Q: The target is a ferredoxin from the DPANN group: MTIKIQHDRPNCIGCAACAAVAPEFWSMHEDGKSDLKNAKPAANGGTELEIEEKDFELNKSAAEACPVNVIRVFKNGEKIV

The starting binder is an antibody Fv: VH: QVQLQESGPGLVKPSQTLSLTCTVSGGSDSASKYSYSWIRQPPGKGLEWIGVIFNRRVALYSPSLKSRVSISWDTSKNQFSLKLSSVTPADTAVYYCARAARLNGVKTIDYWGQGTMVTVSS VL: QSALTQPPSVSGTPGQSVTISCAGANNDVGLLNYVSWYQQLPGTAPKLMIYKVSNRPSGIPDRFSGSKSGNTASLTISGLQAEDEADYYCASPGRGNSLVFGTGTKLTVL

In silico complex, binder last:
Amino acid sequence: MTIKIQHDRPNCIGCAACAAVAPEFWSMHEDGKSDLKNAKPAANGGTELEIEEKDFELNKSAAEACPVNVIRVFKNGEKIV
Amino acid sequence: QVQLQESGPGLVKPSQTLSLTCTVSGGSDSASKYSYSWIRQPPGKGLEWIGVIFNRRVALYSPSLKSRVSISWDTSKNQFSLKLSSVTPADTAVYYCARAARLNGVKTIDYWGQGTMVTVSS
Amino acid sequence: QSALTQPPSVSGTPGQSVTISCAGANNDVGLLNYVSWYQQLPGTAPKLMIYKVSNRPSGIPDRFSGSKSGNTASLTISGLQAEDEADYYCASPGRGNSLVFGTGTKLTVL
């Protein structure tokens, strides 16, 4: 079971909804965009993080809160959000 | 075609809690696709977003109203509710419920209720 | 909390084109990439006219168009008709878990 978050950080607008929903995983950076904590660099200037199953629903909600769809959550390679 | 209908008392006394419900009927109701908002408009003034609920239980609120507002969902009635505590005459407005869908990746309000006038007066 | 600034009023005559502007308060042109426009006829709820700058939902006439340049989004109504007389609001996702509406523009058809 592989659960992955991808954050298209370059296109983040800084609404802070993800940090409000899931502060354990998301915080606001000084440049006004959000950061996915402990994430590794990914393609196109984004970041990604593998998470445990227990944290899936929380980060699914964080992704759904994003008004511009820059947070994606995958379960076994299938895009859920 | 989705329909949204606001209901609740039209007159509320200062210091009381304003309580409204929005009944969602018709159309597809996938919790993962849509979110539901309350928006208000004081007489002769502009639109003000109050808050949103999605996944039938995750709510986010306008920072200016956050301390006084709650939004909740009742799955058995397919309704969501607004409670705004400690109201003053400044809370007098038409209150709209609304649905948002992702259109080309962006959350966008695509349907509005007809609105219900709430007057806060002693 | 940012506001989107719109002119309080614009006017035109039938058949003309009018443009309503929506300007961000900050120098963040990225927020205007997601602007939507709503028409509010007198005594009615708002109706979605344009989303994500320039997209029209099904059923919206192509005489309504949207654009963006710099820190300003615009709604253009060509072939102005009497039924276009209404209040118009832009909206954008905002900081702090908010949806930000513009200040509103009253369009008068003379």
């Amino acid at each position: 079971m592989t659960i992955k978050i991808q954050h298209d950080r370059p296109n983040c607008i800084g609404c802070a909804a993800c940090a409000a929903v899931a502060p354990e995983f998301w915080s606001m950076h000084e440049d006004g965009k959000s950061d996915l904590k402990n994430a590794k660099p990914a393609a196109n200037g984004g970041t990604e993080l593998e998470i445990e199953e227990k944290d899936f629903e929380l980060n699914k909600s964080a992704a759904e809160a994003c008004p511009v769809n820059v947070i994606r959550v995958f379960k076994n390679g299938e895009k859920i959000v | 075609q989705v329909q949204l209908q606001e209901s609740g008392p039209g007159l509320v006394k200062p210091s009381q809690t304003l309580s409204l419900t929005c009944t969602v009927s018709g159309g597809s109701d996938s919790a993962s696709k849509y979110s539901y908002s309350w928006i208000r408009q004081p007489p002769g003034k502009g639109l003000e977003w109050i808050g949103v609920i999605f996944n039938r239980r995750v709510a986010l609120y306008s920072p200016s109203l956050k301390s006084r507002v709650s939004i909740s969902w009742d799955t058995s009635k397919n309704q969501f509710s607004l409670k705004l505590s400690s109201v003053t005459p400044a809370d007098t407005a038409v209150y709209y419920c609304a649905r948002a869908a992702r259109l080309n990746g962006v959350k966008t309000i695509d349907y509005w209720g007809q609105g219900t006038m709430v007057t806060v007066s002693s | 909390q940012s506001a989107l600034t719109q002119p309080p009023s614009v006017s035109g005559t039938p058949g003309q084109s009018v443009t309503i502007s929506c300007a961000g308060a900050n120098n963040d042109v990225g927020l205007l990439n997601y602007v939507s426009w709503y028409q509010q006829l007198p005594g009615t709820a708002p109706k979605l006219m344009i989303y994500k700058v320039s997209n029209r939902p099904s059923g919206i006439p192509d005489r309504f168009s949207g654009s963006k340049s710099g820190n300003t989004a615009s709604l253009t109504i060509s072939g102005l008709q009497a039924e276009d007389e209404a209040d118009y609001y832009c909206a954008s996702p905002g900081r702090g878990n908010s949806l930000v509406f513009g200040t509103g523009t009253k369009l008068t058809v003379l």

A: All structures and changes in binding discussed here are computed predictions, not laboratory measurements.

Q: With HC and LC marking the binder's heavy and light chains, each numbered sequentially, the first round makes HC V106L and LC P93D. The valine grazes target P67, and the proline rests against target I13, P67 and V68. What happens?

A: The modelled interaction gets much weaker, with no reliable placement of the binder. Putting a charge against that nonpolar patch is probably costly, though the leucine may contribute. The starting design remains the template, the best so far and the base for further substitutions.

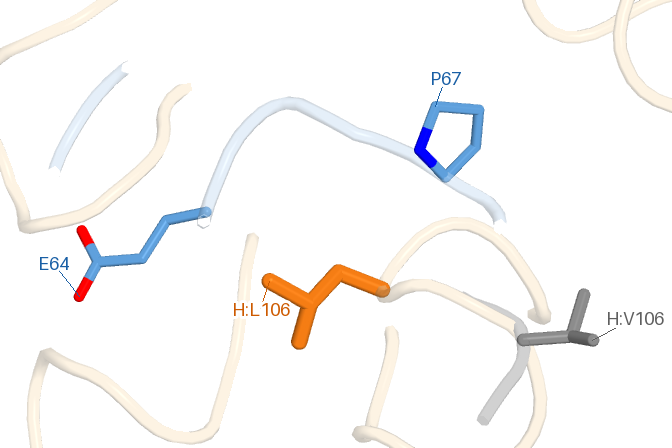
HC V106L is overlaid on the starting pose, with the old side chain gray, the new one orange, and target E64 and P67 blue. These views use one predicted model apiece and draw its polar contacts as dashes; a bond that most other predictions lack is treated as absent in the text.

Q: What about HC V106I with LC G96F and S98P? The valine brushes target P67, the glycine brushes target C15, and the serine has no consistent partner.

A: The modelled interaction gets stronger, and all three enter the template. HC I106 sits against target V68. LC F96 meets target M28 and forms a main-chain hydrogen bond with G14, while LC P98 skims target C15, A17 and P67. Added nonpolar contact and a stiffer loop could both help, but their shares cannot be separated.

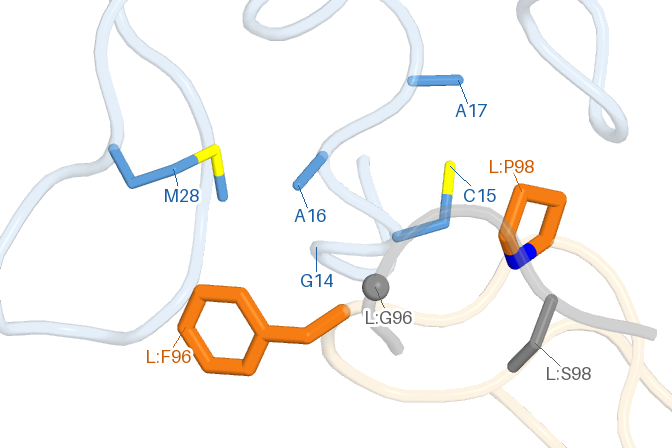
LC G96F and S98P appear with target G14, C15, A16, A17 and M28.

Q: Next come HC G105H and LC Y34L. The glycine lightly touches target P67, V68 and N69, and the tyrosine lies against target I13 and V68. How does that go?

A: This pair makes the modelled interaction far weaker and is dropped. No dependable pose emerges. Histidine may crowd the glycine's space, or leucine may fail to reach the surface the ring covers.

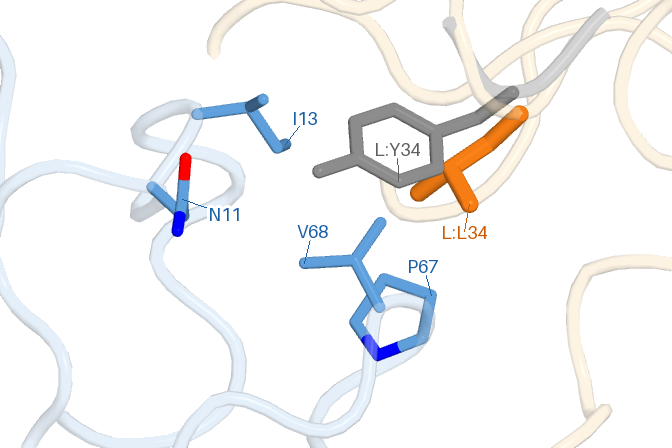
LC Y34L is laid onto the template's pose near target I13, P67 and V68.

Q: Suppose HC L60R joins LC P93N and R95K. The leucine contacts target A17 and V21, the proline covers target I13, P67 and V68, and the arginine skirts target I13 to C15, D31 and G32.

A: The modelled interaction weakens sharply, so the template stands. The binder's position is uncertain, but two of these substitutions bring charged or polar groups to nonpolar surfaces, which would likely repay little of the cost of shedding water.

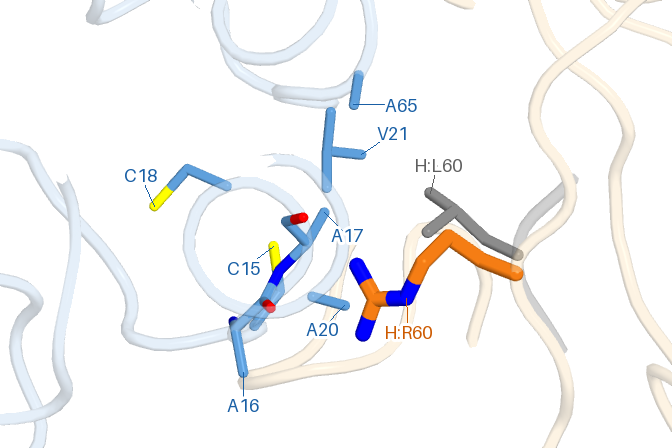
HC L60R is superimposed on the template's pose beside target A16, A17, A20 and V21.

Q: How about HC F54W and LC N97I? The phenylalanine leans on target S61, E64 and A65, and the asparagine shares a main-chain hydrogen bond with target C15.

A: The modelled interaction gets weaker, and neither is kept. HC W54 lies on target A17, V21 and A65, while HC L60 loses V21 and HC N55 moves its hydrogen bond from target E64 to S61. LC I97 only grazes target C15. The larger ring may be displacing its neighbours.

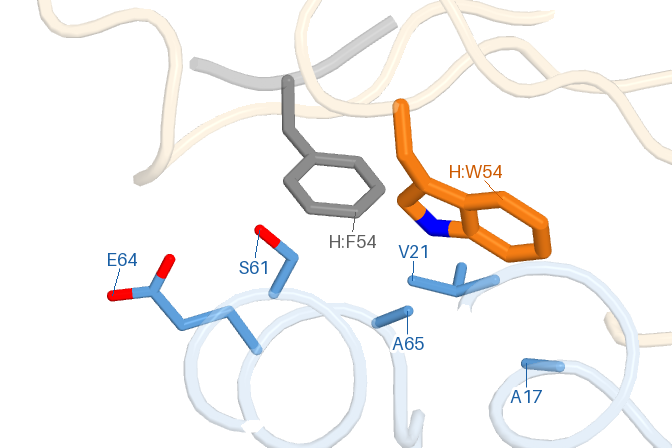
HC F54W is shown among target A17, V21, S61, E64 and A65.

Q: What do HC L60S and I106F do? The leucine sits on target A17 and V21, the isoleucine on target V68.

A: They leave the modelled interaction much weaker and are discarded. HC F106 reaches target P67 and V68, but HC S60 scarcely meets target A20. HC F54 shifts toward target A17 and V21, and HC N55 again swaps E64 for S61. Serine is plausibly too small and polar for this helical surface, though the added phenylalanine could also hurt.

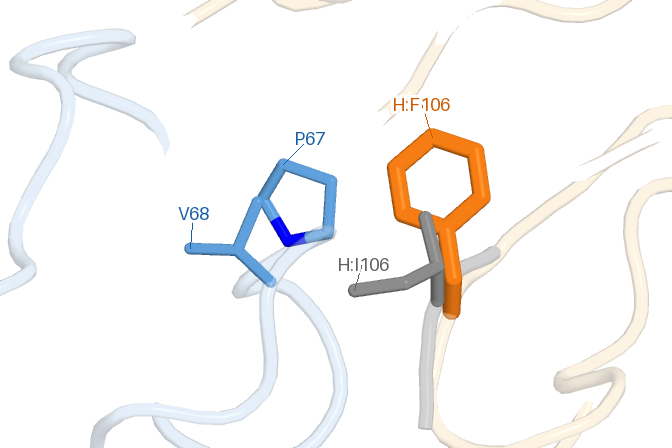
HC I106F is drawn with target P67 and V68.

Q: Now take LC Y34R and G94H. The tyrosine contacts target I13 and V68, and the glycine just reaches target G14 and C15.

A: The modelled interaction becomes far weaker, leaving the template unchanged. LC R34 keeps target V68 but loses I13, which LC H94 only brushes, along with C15. HC F54 and N55 shift as in the previous round. A flexible, charged chain seems a poor stand-in for a flat ring here.

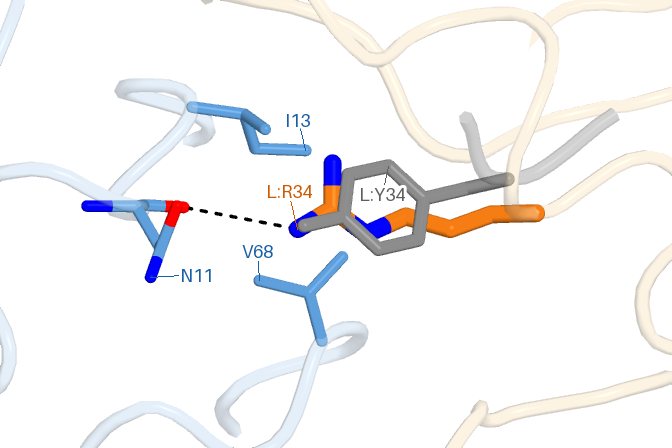
LC Y34R appears beside target N11, I13 and V68.

Q: And LC G30D with Y34E? The glycine has no regular contact, while the tyrosine again starts on target I13 and V68.

A: Much weaker is the verdict on the modelled interaction, so both are set aside. There is no trustworthy pose to inspect, but glutamate probably suits those hydrocarbon side chains badly.

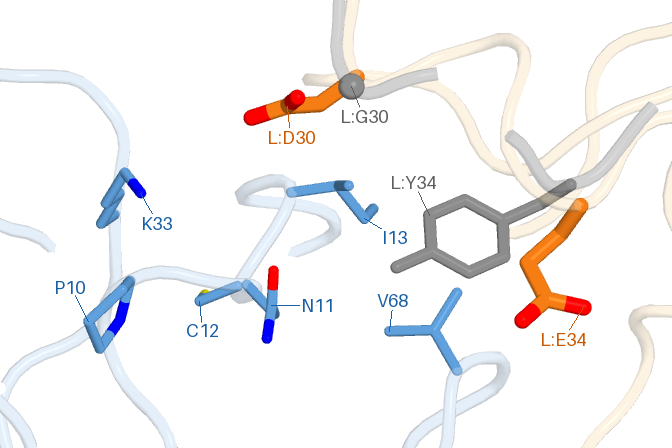
LC Y34E and G30D are overlaid on the template's pose near target I13, K33 and V68.

Q: Another round pairs HC F54I with R102I. The phenylalanine touches target S61, E64 and A65. The arginine hydrogen-bonds to the backbone of target A63, E64 and C66 and rests on N69. What follows?

A: The modelled interaction weakens greatly, and the template holds. HC I54 retains target E64 and A65, and HC R57 gains a hydrogen bond to target S61, but HC I102 merely grazes target N69. Losing the arginine's bonds is a likely cause, since isoleucine's side chain cannot donate any.

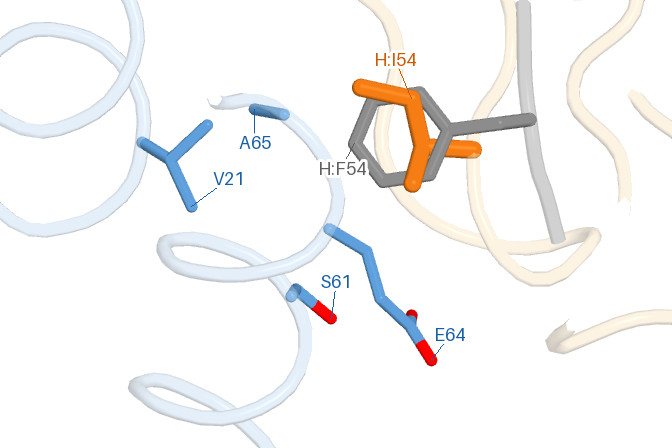
HC F54I is shown with target V21, S61, E64 and A65.

Q: What of LC G30E and L31I? The glycine still lacks a steady partner, and the leucine lies against target I13.

A: Here the modelled interaction gets stronger, and both join the template. LC E30 forms a salt bridge with target K33, while LC I31 keeps only a light touch on target I13. The charge pair may outweigh the reduced packing, although neither substitution is tested alone.

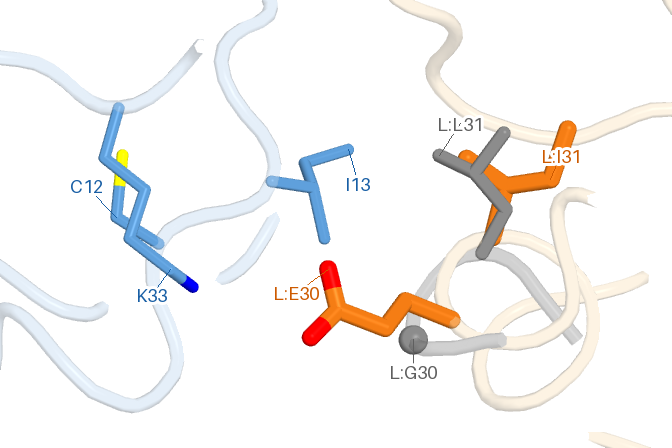
LC G30E and L31I are drawn with target C12, I13 and K33.

Q: Consider HC R102Y and I106V with LC G94W. The arginine holds the backbone of target A63, E64 and C66 and touches N69, the isoleucine meets target V68, and the glycine skims target I13 to C15.

A: The result is a weaker modelled interaction, and none carries forward. HC Y102 preserves the arginine's contacts and LC W94 stays peripheral, but HC V106 only brushes target P67. The links from LC E30 to target K33 and LC F96 to target M28 disappear. These losses probably outweigh new contacts from HC N55 to target S61 and LC I31 to target I13.

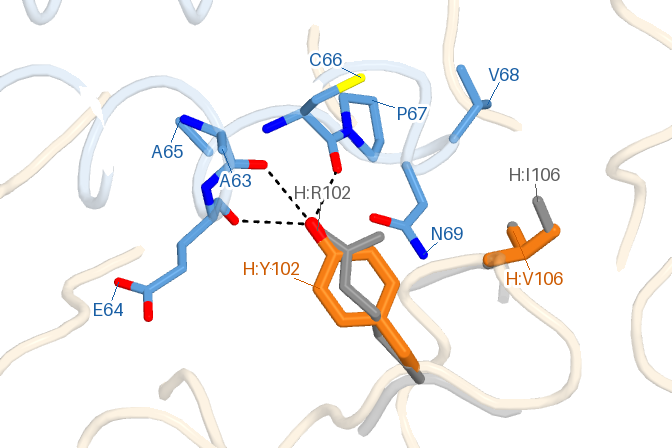
HC R102Y and I106V appear along target A63 through N69.

Q: How do HC L60M and LC N97E fare? The leucine contacts target A17 and V21, and the asparagine has its main-chain bond to target C15.

A: The modelled interaction strengthens, making this the new template. HC M60 spreads over target A16, A17 and A20, though LC E97 only grazes target C15. HC F54 trades target S61 and E64 for A17 and V21, and HC S32 replaces HC N55 in bonding to target E64. Flexible methionine may let the heavy chain settle more closely onto the helix, but its effect is not isolated.

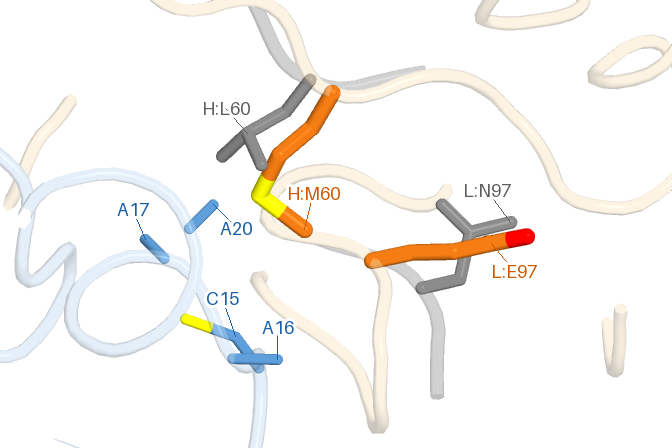
HC L60M and LC N97E are shown near target C15, A16, A17 and A20, with the old binder laid onto the new pose.

Q: Next are LC P93L and R95E. The proline sits on target I13, P67 and V68, and the arginine lightly meets target I13 to C15 and G32. What changes?

A: The modelled interaction gets far weaker, and the pair is dropped. Without a credible pose, the cause is open: branched leucine may fit poorly, or the charge reversal may be unfavorable.

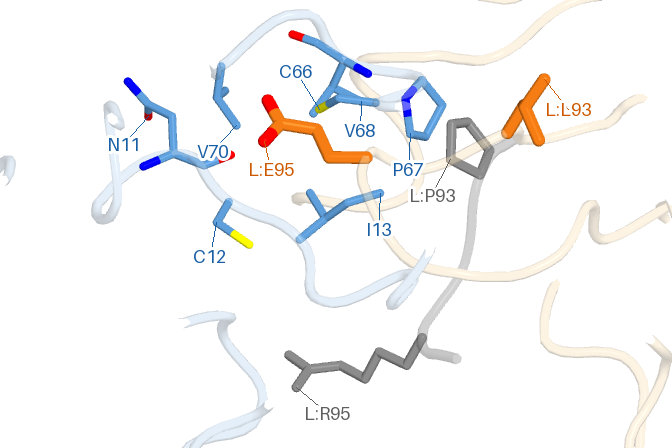
LC R95E and P93L are placed on the template's pose by target I13, P67 and V68.

Q: What about LC P93Y and F96N? The proline has those same partners, and the phenylalanine touches target M28 and bonds through its backbone to G14.

A: The modelled interaction stays about the same, so the template is retained. LC Y93 covers target I13, P67 and V68. LC N96 keeps the bond to target G14 but loses M28, and LC P98 settles against target C15. An aromatic ring can apparently do the proline's packing, though opposing effects could be cancelling.

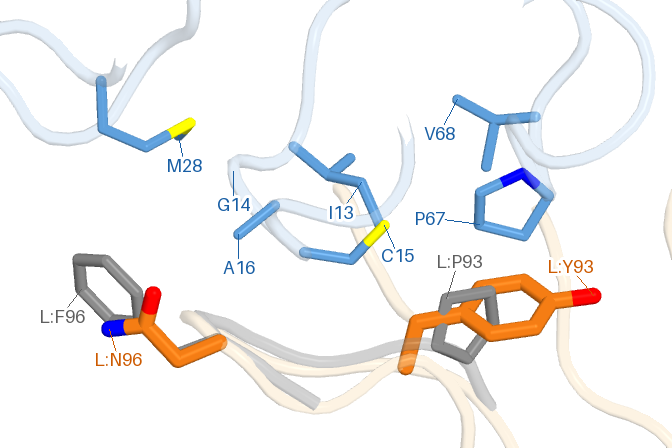
LC P93Y and F96N appear with target I13, G14, M28, P67 and V68.

Q: And HC F54P with M60L? The phenylalanine covers target A17, V21 and A65, the methionine target A16, A17 and A20.

A: With these the modelled interaction gets weaker, and neither stays. HC P54 keeps only target A65, and HC L60 misses target A16. HC V58 loses target A20 and LC F96 loses target M28, although HC S32 and N55 pack against target E64 and S61, respectively. Thinner nonpolar coverage is the likely explanation.

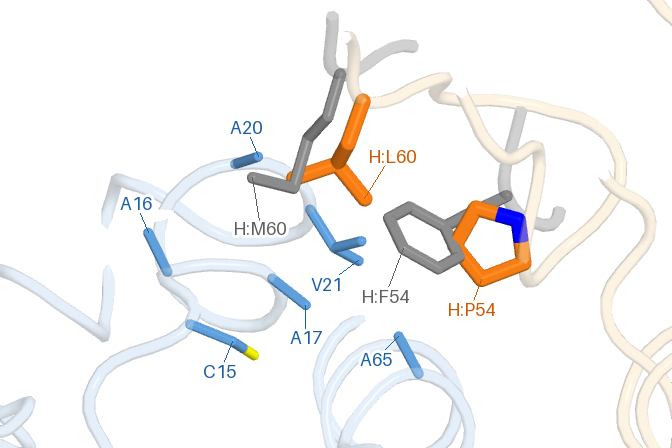
HC M60L and F54P are drawn beside target A16, A17, A20, V21 and A65.

Q: What happens with HC S32R and LC F96Y? The serine hydrogen-bonds to target E64, and the phenylalanine engages target G14 and M28.

A: The modelled interaction is essentially unchanged, and the template stays. HC R32 finds no stable partner, while LC Y96 keeps both contacts and adds target A16. A loss may offset a gain, or neither may matter much.

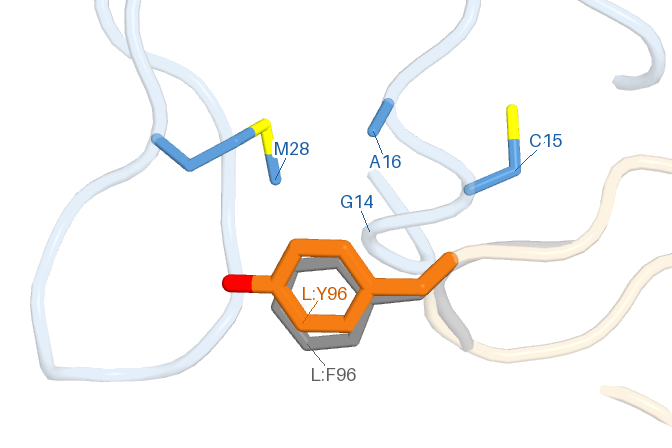
LC F96Y is shown with target G14, C15, A16 and M28.

Q: Which design comes out best overall?

A: It carries HC L60M and V106I with LC G30E, L31I, G96F, N97E and S98P, and its modelled interaction is much stronger than the starting design's. Its sequence is: VH: QVQLQESGPGLVKPSQTLSLTCTVSGGSDSASKYSYSWIRQPPGKGLEWIGVIFNRRVAMYSPSLKSRVSISWDTSKNQFSLKLSSVTPADTAVYYCARAARLNGIKTIDYWGQGTMVTVSS VL: QSALTQPPSVSGTPGQSVTISCAGANNDVEILNYVSWYQQLPGTAPKLMIYKVSNRPSGIPDRFSGSKSGNTASLTISGLQAEDEADYYCASPGRFEPLVFGTGTKLTVL

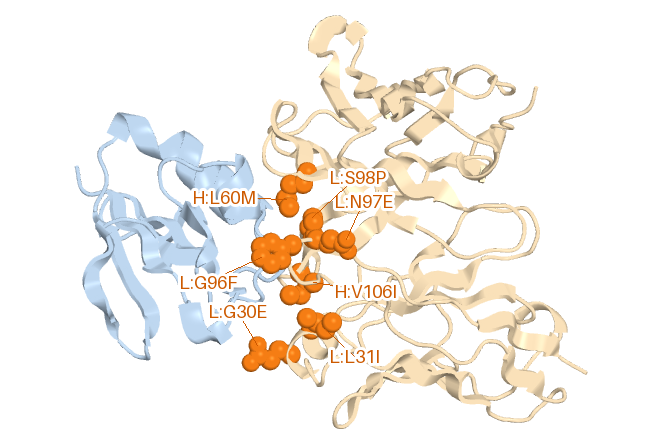
The final complex shows the target in pale blue and the binder in pale orange, with side chains that differ from the start as orange spheres.

Q: What does this target want from a binder?

A: The predictions favor nonpolar cover on two patches. HC F54, V58 and M60 share the helical surface of target A16, A17, A20, V21 and A65, where a medium-sized ring and a flexible hydrophobic chain appear to fit. Target I13, P67 and V68 take the ring of LC Y34, isoleucine at HC 106, and proline or possibly tyrosine at LC 93.

Around these patches, they favor hydrogen bonds to the target's backbone, from HC R102 to A63, E64 and C66, from HC K107 to E64 and P67, and from LC 96 to G14. A ring at LC 96 also reaches target M28 but seems optional. The small polar HC S32 and N55 bond to target E64 and S61. The salt bridge from LC E30 to target K33 accompanies one gain but is not among the final design's main contacts.

The predictions argue against charged or small polar side chains at HC 60 and LC 93, removing the ring at LC 34, replacing HC F54, and losing hydrogen bonding at HC 102. Because every round combines substitutions, each of these preferences remains an inference.